A binder at this site has to satisfy mixed chemistry, because the surface combines strand and helix and sets hydrophobic side chains beside charged ones. Covering the former without stranding the latter away from water takes a close match of shape and polarity. The target is a DUF4160 domain-containing protein from an Acidobacteriota bacterium, and the binder is a nanobody.

Target sequence: MPTVLRQAAFDFMVYTHDHLPAHVHIWKGGNELIVNLGDDAASAAVRENNGMSRAEAKRAWQIVVAQRDFLLEEWRSIHGNEEA

Starting nanobody: QVQLVESGGGLVQAGGSLRLSCAASRSISGILFMGWYRQAPGKQRELVADISRKLRTKYADSVKGRFTIARDNAKNTAYLQMNSLKPEDTAVYYCNALVQLGGLQELWGQGTQVTVSS

This is the structural model for those sequences.
């Protein structure tokens, strides 16, 4: 299970085969939001919305922004042999 | 600065129709949702309808079957066709957009009065 965070009935996932740019897949009820975590907090952005409602997308986004540093640490833990 | 420019409100008799329009003041590639909320005097603002970039729609139960939302992505414009209007539809209608602008931001129009007389 690639879930790194569960909050507000969302599953936040980082897959082992995903590649840069660092991103998270958010799942709820068979629908997905994909968010790029960005090089800094100001550059985080929704990449794709696959079926989430407006309220769901907004809520998932707010959690990603609030938990960005944690999610990025989890990304690096899973993919972290990519040294600059 | 990006603004939502609204048009199409007014006074109409019960059973009539109106069409609201809402356009972004300049091109924005990241509009995830567009829609309308309404607020009658003494009441809280409520969702009327919204539409995603992929054209998925949501309607309040009170307007389902009477109102239709549509979106032209090339023009960054949404339309609300309001048919079979009732006095209970009287409200200020606010266009809303959820947009990607250096972060996910919510934009609001200035509001358009819709008045339905019996």
């Amino acid at each position: 299970m690639p879930t790194v965070l569960r909050q507000a009935a969302f599953d936040f996932m980082v897959y082992t085969h995903d590649h840069l740019p660092a991103h998270v897949h958010i799942w709820k009820g068979g629908n997905e939001l994909i968010v790029n975590l960005g090089d800094d907090a100001a550059s985080a952005a929704v990449r794709e919305n696959n079926g989430m409602s407006r309220a769901e997308a907004k809520r998932a986004w707010q959690i990603v922004v609030a938990q960005r540093d944690f999610l990025l640490e989890e990304w690096r833990s899973i993919h972290g042999n990519e040294e600059a | 600065q990006v603004q939502l420019v609204e048009s199409g409100g007014g006074l109409v008799q019960a059973g009539g129709s109106l069409r609201l329009s809402c356009a972004a003041s300049r091109s924005i590639s990241g509009i995830l949702f567009m829609g309308w909320y309404r607020q009658a005097p003494g009441k809280q603002r409520e969702l009327v309808a919204d539409i995603s970039r992929k054209l998925r729609t949501k309607y309040a139960d009170s307007v389902k079957g009477r109102f239709t939302i549509a979106r032209d992505n090339a023009k960054n414009t949404a339309y609300l066709q309001m048919n079979s209007l009732k006095p209970e539809d009287t409200a200020v209608y606010y266009c809303n957009a959820l947009v990607q602008l250096g972060g996910l931001q919510e934009l609001w129009g200035q509001g358009t009065q819709v008045t339905v007389s019996s």

Every structure described here, like every gain, loss or lack of change in binding, is a computational estimate and not a measurement. Residues are numbered sequentially along each chain, not by an antibody scheme. Each design is made from the current lead, initially the starting nanobody, and compared with it.

## Design 1: G103T

Following G103T, the nanobody is predicted to bind less tightly. Gly103 in its CDR3 loop grazes target Ala44 and Trp61, while threonine makes similarly faint contact with target Ala42 and Trp61. The added side chain gains no firm packing and may restrict the loop. The starting nanobody remains the lead.

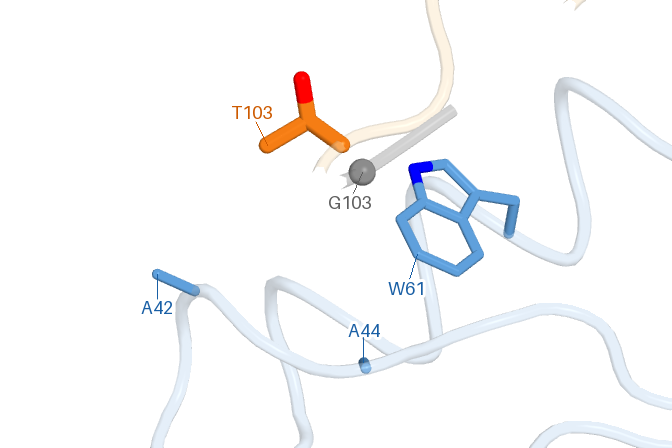
G103T near target Ala42, Ala44 and Trp61, with the old residue in gray, the new one in orange and the target's residues in blue. Only one of the repeated predictions is pictured each time, with dashes for its possible hydrogen bonds; the text counts only contacts that most of the models share.

## Design 2: L98P

In the L98P variant, predicted recognition of the target is far poorer than in the current lead. Leu98 in CDR3 lightly touches target Arg54 and Lys58, and the proline variant cannot be placed reliably on the target. Loss of the leucine side chain, proline's backbone constraint or both could be responsible.

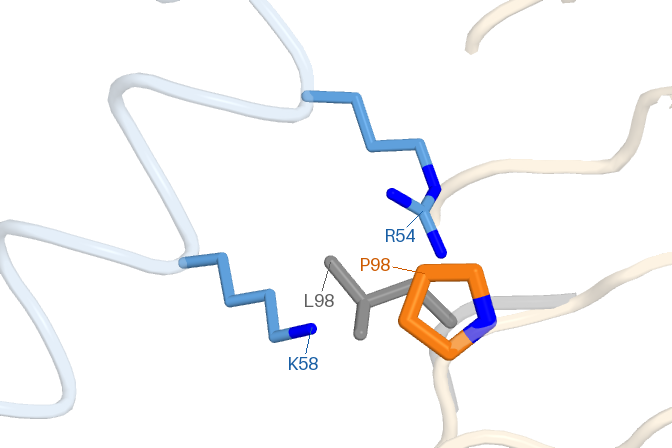
L98P laid onto the earlier design's pose, with target Arg54 and Lys58.

## Design 3: Q100T

In the Q100T variant, the binder's modelled hold on the target is stronger. Binder Gln100 lies against target Ala45 and hydrogen bonds to the backbone of target Val46, whereas threonine packs against that valine.

Elsewhere, binder Gly103 gains a backbone-to-backbone hydrogen bond with target Val46, and binder Leu98 and Leu104 settle against target Lys58. The shorter side chain appears to let CDR3 seat more closely, outweighing a lost salt bridge between binder Lys54 and target Glu48. This design becomes the current lead.

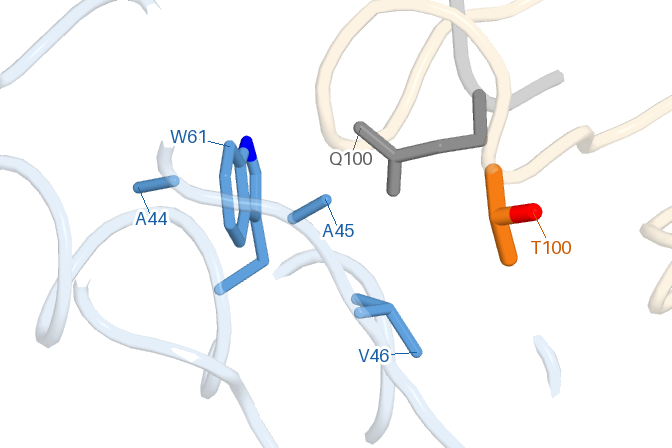
Q100T with target Ala44, Ala45, Val46 and Trp61.

## Design 4: R56K

With R56K in place, predicted binding stays about level. Arg56 in CDR2 has no lasting contact, and lysine keeps the charge while only brushing target Gly51. Target Arg54 trades its hydrogen bond and packing with binder Tyr37 for a salt bridge with binder Asp50, possibly an even exchange. The lead is unchanged.

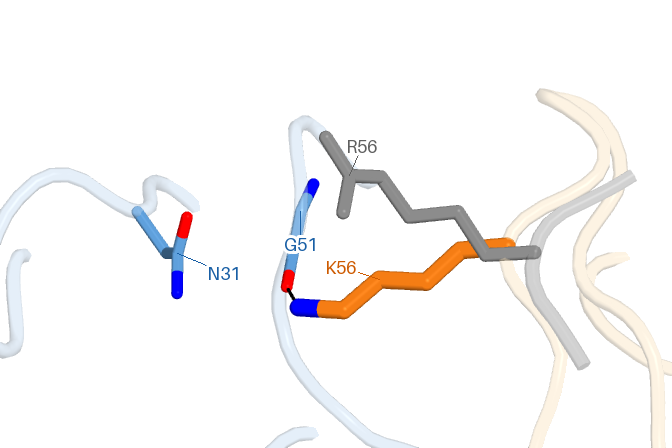
R56K with target Asn31 and Gly51.

## Design 5: L32V

The L32V mutant has greatly diminished predicted binding. Leu32 in CDR1 makes only glancing contact with target Val46 and Asn49, yet valine leaves no dependable model of the complex. Such light contacts do not explain so large a loss. Leucine stays.

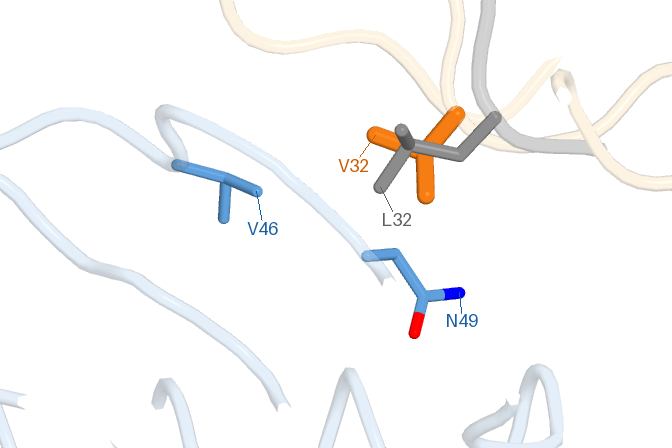
L32V with target Val46 and Asn49.

## Design 6: L98N

Following L98N, the nanobody is expected to bind much less tightly. In the current lead, binder Leu98 rests against target Lys58, while the asparagine variant has no well-defined placement. Asparagine is close to leucine in size but polar, and probably a poor partner for the hydrocarbon stem of lysine.

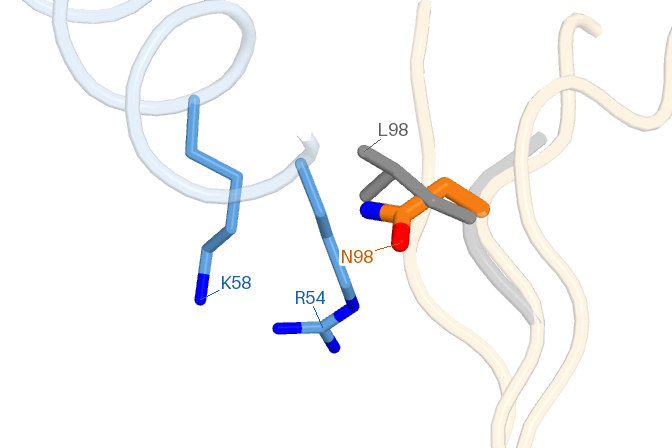
L98N overlaid on the earlier design's pose, with target Arg54 and Lys58.

## Design 7: L98G

In the L98G variant, computed recognition is far poorer than in the current lead. Glycine removes the side chain that meets target Lys58, and the bound arrangement becomes uncertain. Together with proline and asparagine, this suggests that the position needs leucine's nonpolar bulk, which is retained.

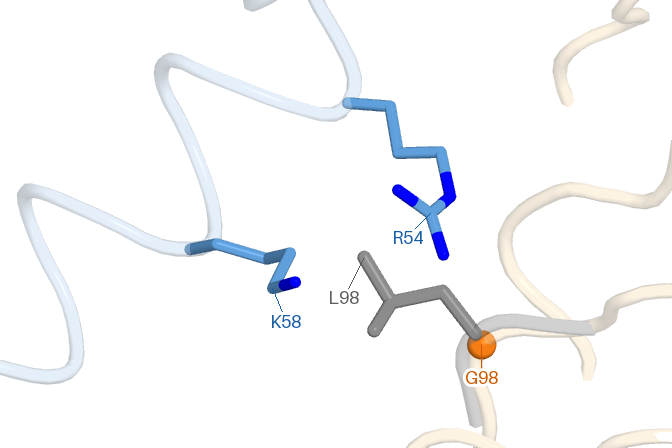
L98G laid onto the earlier design's pose, beside target Arg54 and Lys58.

## Design 8: N96R

In the N96R variant, the binder's predicted hold is much weaker. Binder Asn96 hydrogen bonds to target Arg54, and no reliable complex emerges with arginine. A longer, positive side chain would plausibly crowd and repel the target's own arginine. Asparagine is kept.

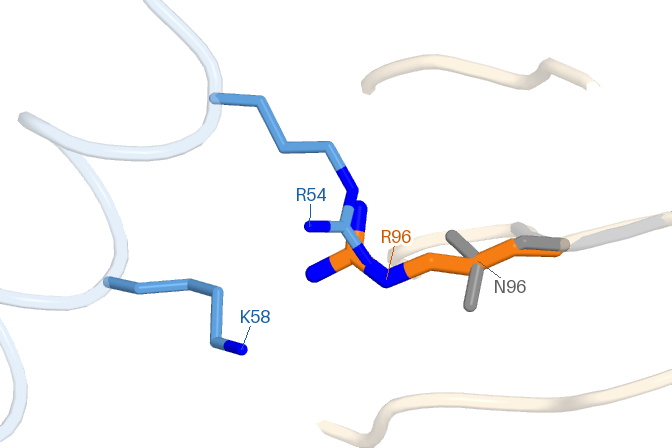
N96R superimposed on the earlier design's pose, with target Arg54 and Lys58.

## Design 9: G103S

With G103S in place, computed binding falls sharply. The backbone hydrogen bond between binder Gly103 and target Val46 disappears, and serine merely skims target Trp61. Binder Leu104 also loses its packing against target Val46, as does binder Tyr37 against target Arg54. As with threonine, a side chain here may disturb a loop shape that glycine allows, and glycine stays.

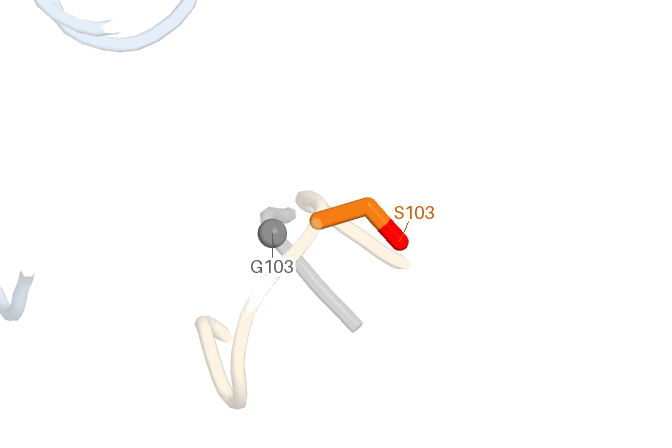
G103S with the old binder laid onto the new pose and no target residue close enough to draw.

## Design 10: T100A

The T100A mutant shows strongly diminished binding in the model. Alanine still contacts target Val46, but binder Gly103 loses its backbone bond to that residue. Target Arg54 gives up binder Tyr37 for a salt bridge with binder Asp50 and packing with binder Leu98. Threonine, which is kept, may support the loop in a way the smaller alanine cannot.

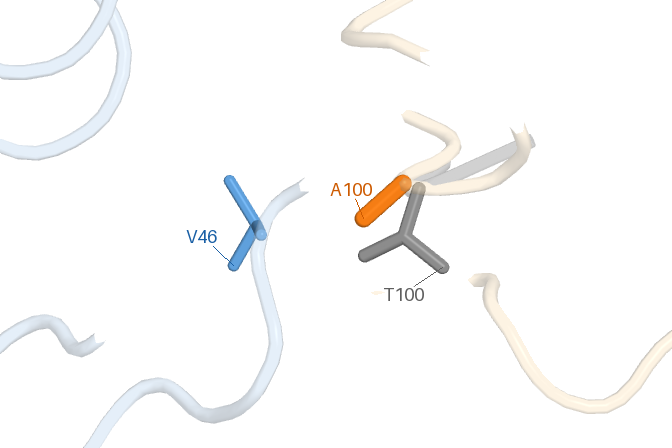
T100A with target Val46.

## Design 11: L32H

Following L32H, the nanobody is predicted to bind far less tightly. Binder Leu32 sits at the edge of contact with target Val46 and Asn49, and histidine gives no trustworthy placement. Since a smaller aliphatic residue and a polar ring both fare badly, leucine's particular shape may matter, perhaps in supporting nearby loops.

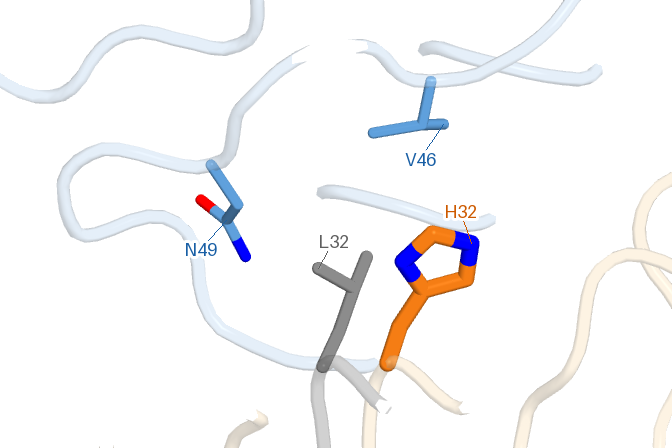
L32H with target Val46 and Asn49.

## Design 12: L104F

In the L104F variant, modelled recognition is much poorer than in the current lead. Binder Leu104 nestles among target Val46, Lys58 and Trp61, whereas the phenylalanine variant finds no convincing fit. The rigid ring is probably too bulky for this space, although it is also hydrophobic. The lead still carries Q100T alone.

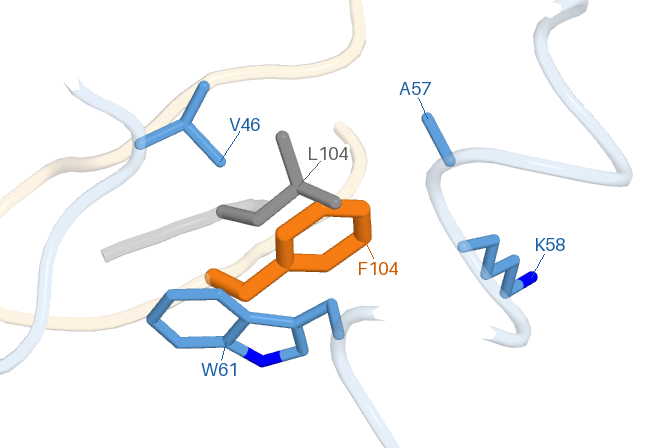
L104F with target Val46, Ala57, Lys58 and Trp61.

## Design 13: R56K+E106D

In the R56K+E106D variant, the binder's predicted hold is stronger. Binder Lys56 grazes target Gly51, where arginine had no stable contact, and binder Asp106 keeps the salt bridges that glutamate made with target Arg54 and Lys58.

Because R56K alone is about neutral, E106D is the likelier source of the gain, though it may depend on the pairing. The contacts do not explain the improvement, but a shorter acid might hold the same partners with less loss of flexibility. Both replacements enter the current lead.

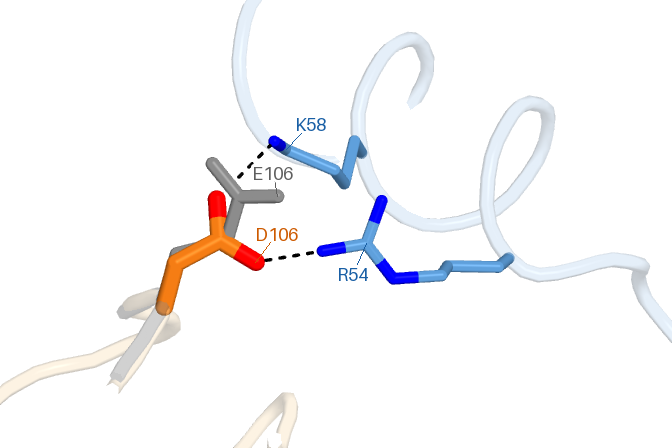
E106D with target Arg54 and Lys58.

## Design 14: L104E

With L104E in place, predicted binding rises. Leucine's packing against target Val46, Lys58 and Trp61 gives way to a hydrogen bond between the backbone of binder Glu104 and target Trp61, and the nanobody shifts on the target.

Binder Leu32 now packs against target Val46, while binder Lys54 regains its salt bridge with target Glu48 and hydrogen bonds to the backbone of target Asn49. Binder Tyr37 loses its packing with target Arg54, and binder Gly103 its backbone bond with target Val46. The benefit seems to come from this repositioning, since the new carboxylate has no evident partner. This design becomes the current lead.

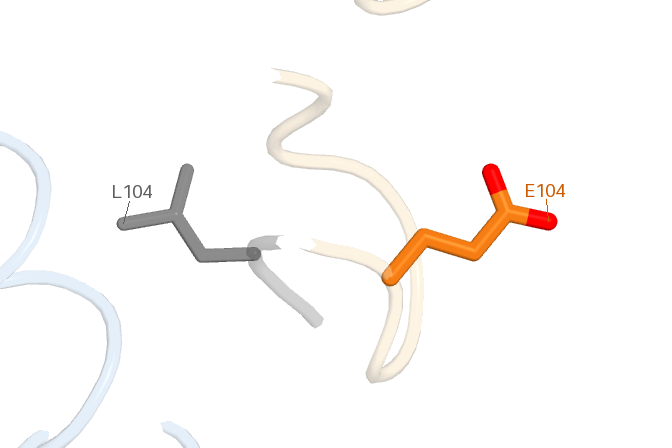
L104E with the old binder laid onto the new pose and no target residue near enough to show.

## Design 15: R53K+L101K

The R53K+L101K mutant has its predicted binding roughly preserved. Binder Arg53 lightly touches target Val46 and Arg47, and lysine there makes no persistent contact. At binder position 101, packing moves from target Ser43 to Ala45, perhaps because lysine's stem can stand in for leucine. The pair is tolerated but not carried forward.

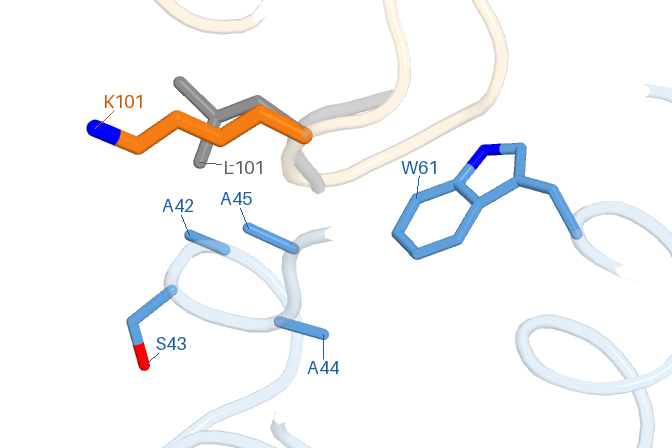
L101K with target Ala42, Ser43, Ala44, Ala45 and Trp61.

## Design 16: G102D

Following G102D, the nanobody is expected to bind much less tightly. Binder Gly102 pairs backbone to backbone with target Ala44, whereas aspartate hydrogen bonds to target Ser43. Binder Thr100 loses its backbone bond with target Val46, binder Leu101 its packing against target Ser43, and binder Lys54 its bond to target Asn49. The new side chain appears to pull CDR3 out of register with the target strand, and glycine is retained.

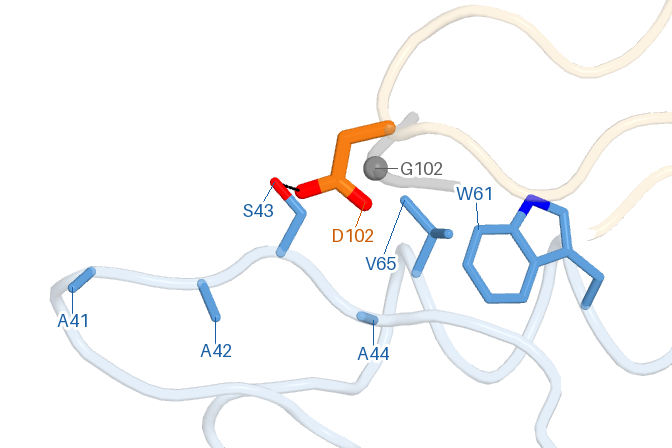
G102D with target Ala41, Ala42, Ser43, Ala44, Trp61 and Val65.

## Design 17: R53W

In the R53W variant, computed recognition is poorer than in the current lead. Tryptophan packs against target Arg47, which binder Arg53 only grazed, and binder Asp106 adds packing with target Lys58. However, hydrogen bonds are lost from binder Lys54 to target Asn49 and Asn50, and from binder Glu104 to target Trp61. The extra packing apparently fails to repay these losses, and arginine stays.

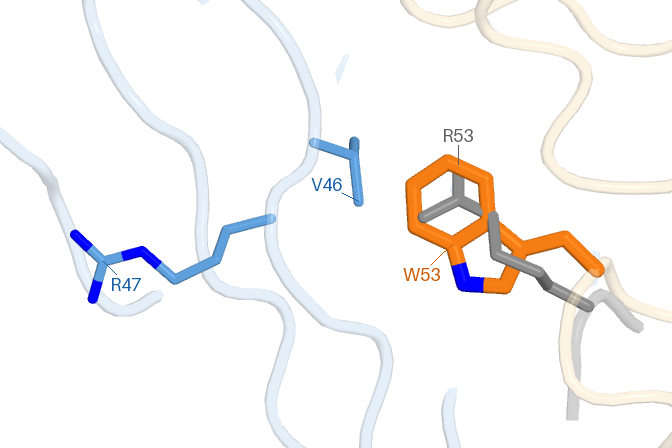
R53W with target Val46 and Arg47.

## Design 18: T100W

In the T100W variant, the binder's modelled hold is far weaker. Binder Thr100 shares a backbone hydrogen bond with target Val46 and fits against it and target Trp61. With tryptophan, the complex cannot be modelled with confidence. Glutamine, alanine and tryptophan all trail threonine, suggesting a snug space suited to a small, branched residue.

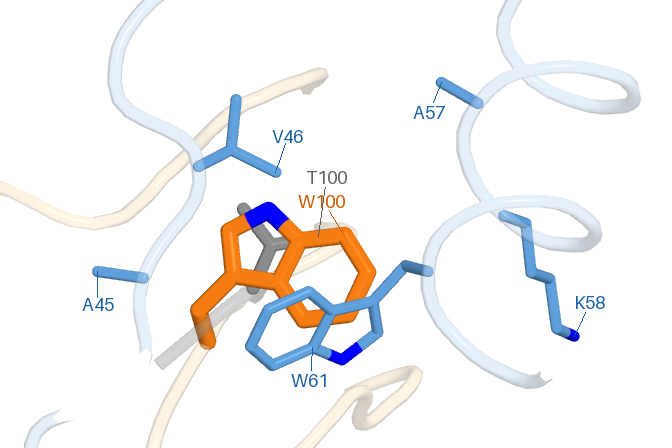
T100W laid onto the earlier design's pose, with target Ala45, Val46, Ala57, Lys58 and Trp61.

## Design 19: Q105N+D106L

The Q105N+D106L mutant has severely diminished predicted binding. Binder Gln105 hydrogen bonds and packs with target Gln62, and binder Asp106 forms salt bridges with target Arg54 and Lys58. The variant has no credible bound arrangement and is dropped. Leucine cannot pair with those charges and asparagine may not reach its partner, but the two effects cannot be separated.

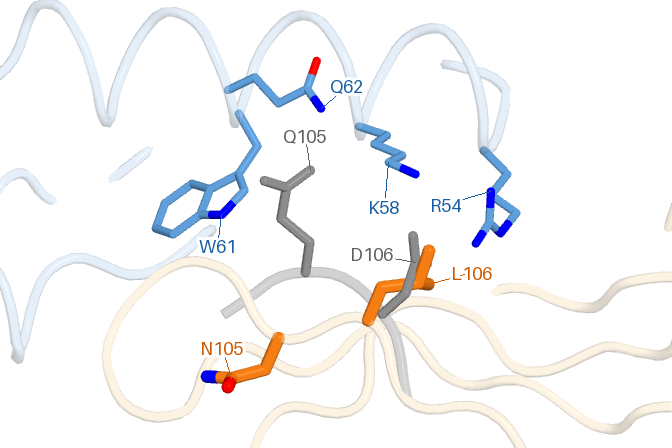
Q105N+D106L overlaid on the earlier design's pose, with target Arg54, Lys58, Trp61 and Gln62.

## The final design and what the target favors

The best design overall is design 14, which carries R56K+Q100T+L104E+E106D. It is predicted to bind far better than the starting nanobody, and its interface is modelled with confidence.

Final nanobody: QVQLVESGGGLVQAGGSLRLSCAASRSISGILFMGWYRQAPGKQRELVADISRKLKTKYADSVKGRFTIARDNAKNTAYLQMNSLKPEDTAVYYCNALVTLGGEQDLWGQGTQVTVSS

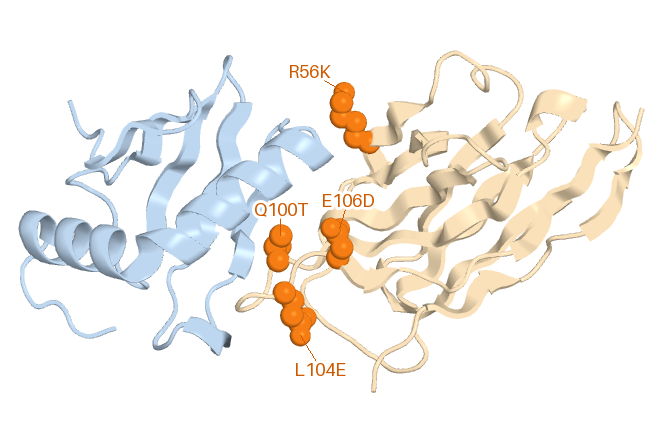
The whole final complex, with the target in pale blue, the binder in pale orange and the side chains that differ from the start as orange spheres.

The predictions favor a CDR3 that lies closely along the target strand, with the backbones of binder Thr100 and Gly102 bonded to target Val46 and Ala44, respectively. They prefer compact threonine at binder position 100 and glycine at 102 and 103. At binder position 104, glutamate is favored over leucine, apparently through a shift in placement.

Facing the positively charged target Arg54 and Lys58, the favored binder offers a short acid at 106, leucine at 98 and a small neutral hydrogen-bonding residue at 96. Binder Phe33, which is never varied, adds packing against target Ser53 and Arg54, and binder Gln105 engages target Gln62. Binder Leu32 covers target Val46, while binder Lys54, also unvaried, supplies a positive partner for target Glu48 and hydrogen bonds to target Asn49 and Asn50.

On the binder, the predictions tolerate lysine at 56, and at 53 and 101 together. They argue against large aromatic residues at 53, 100 and 104, arginine at 96, side chains at 102 or 103, replacing Leu32 or Leu98, and shortening Gln105 while removing the acid at 106.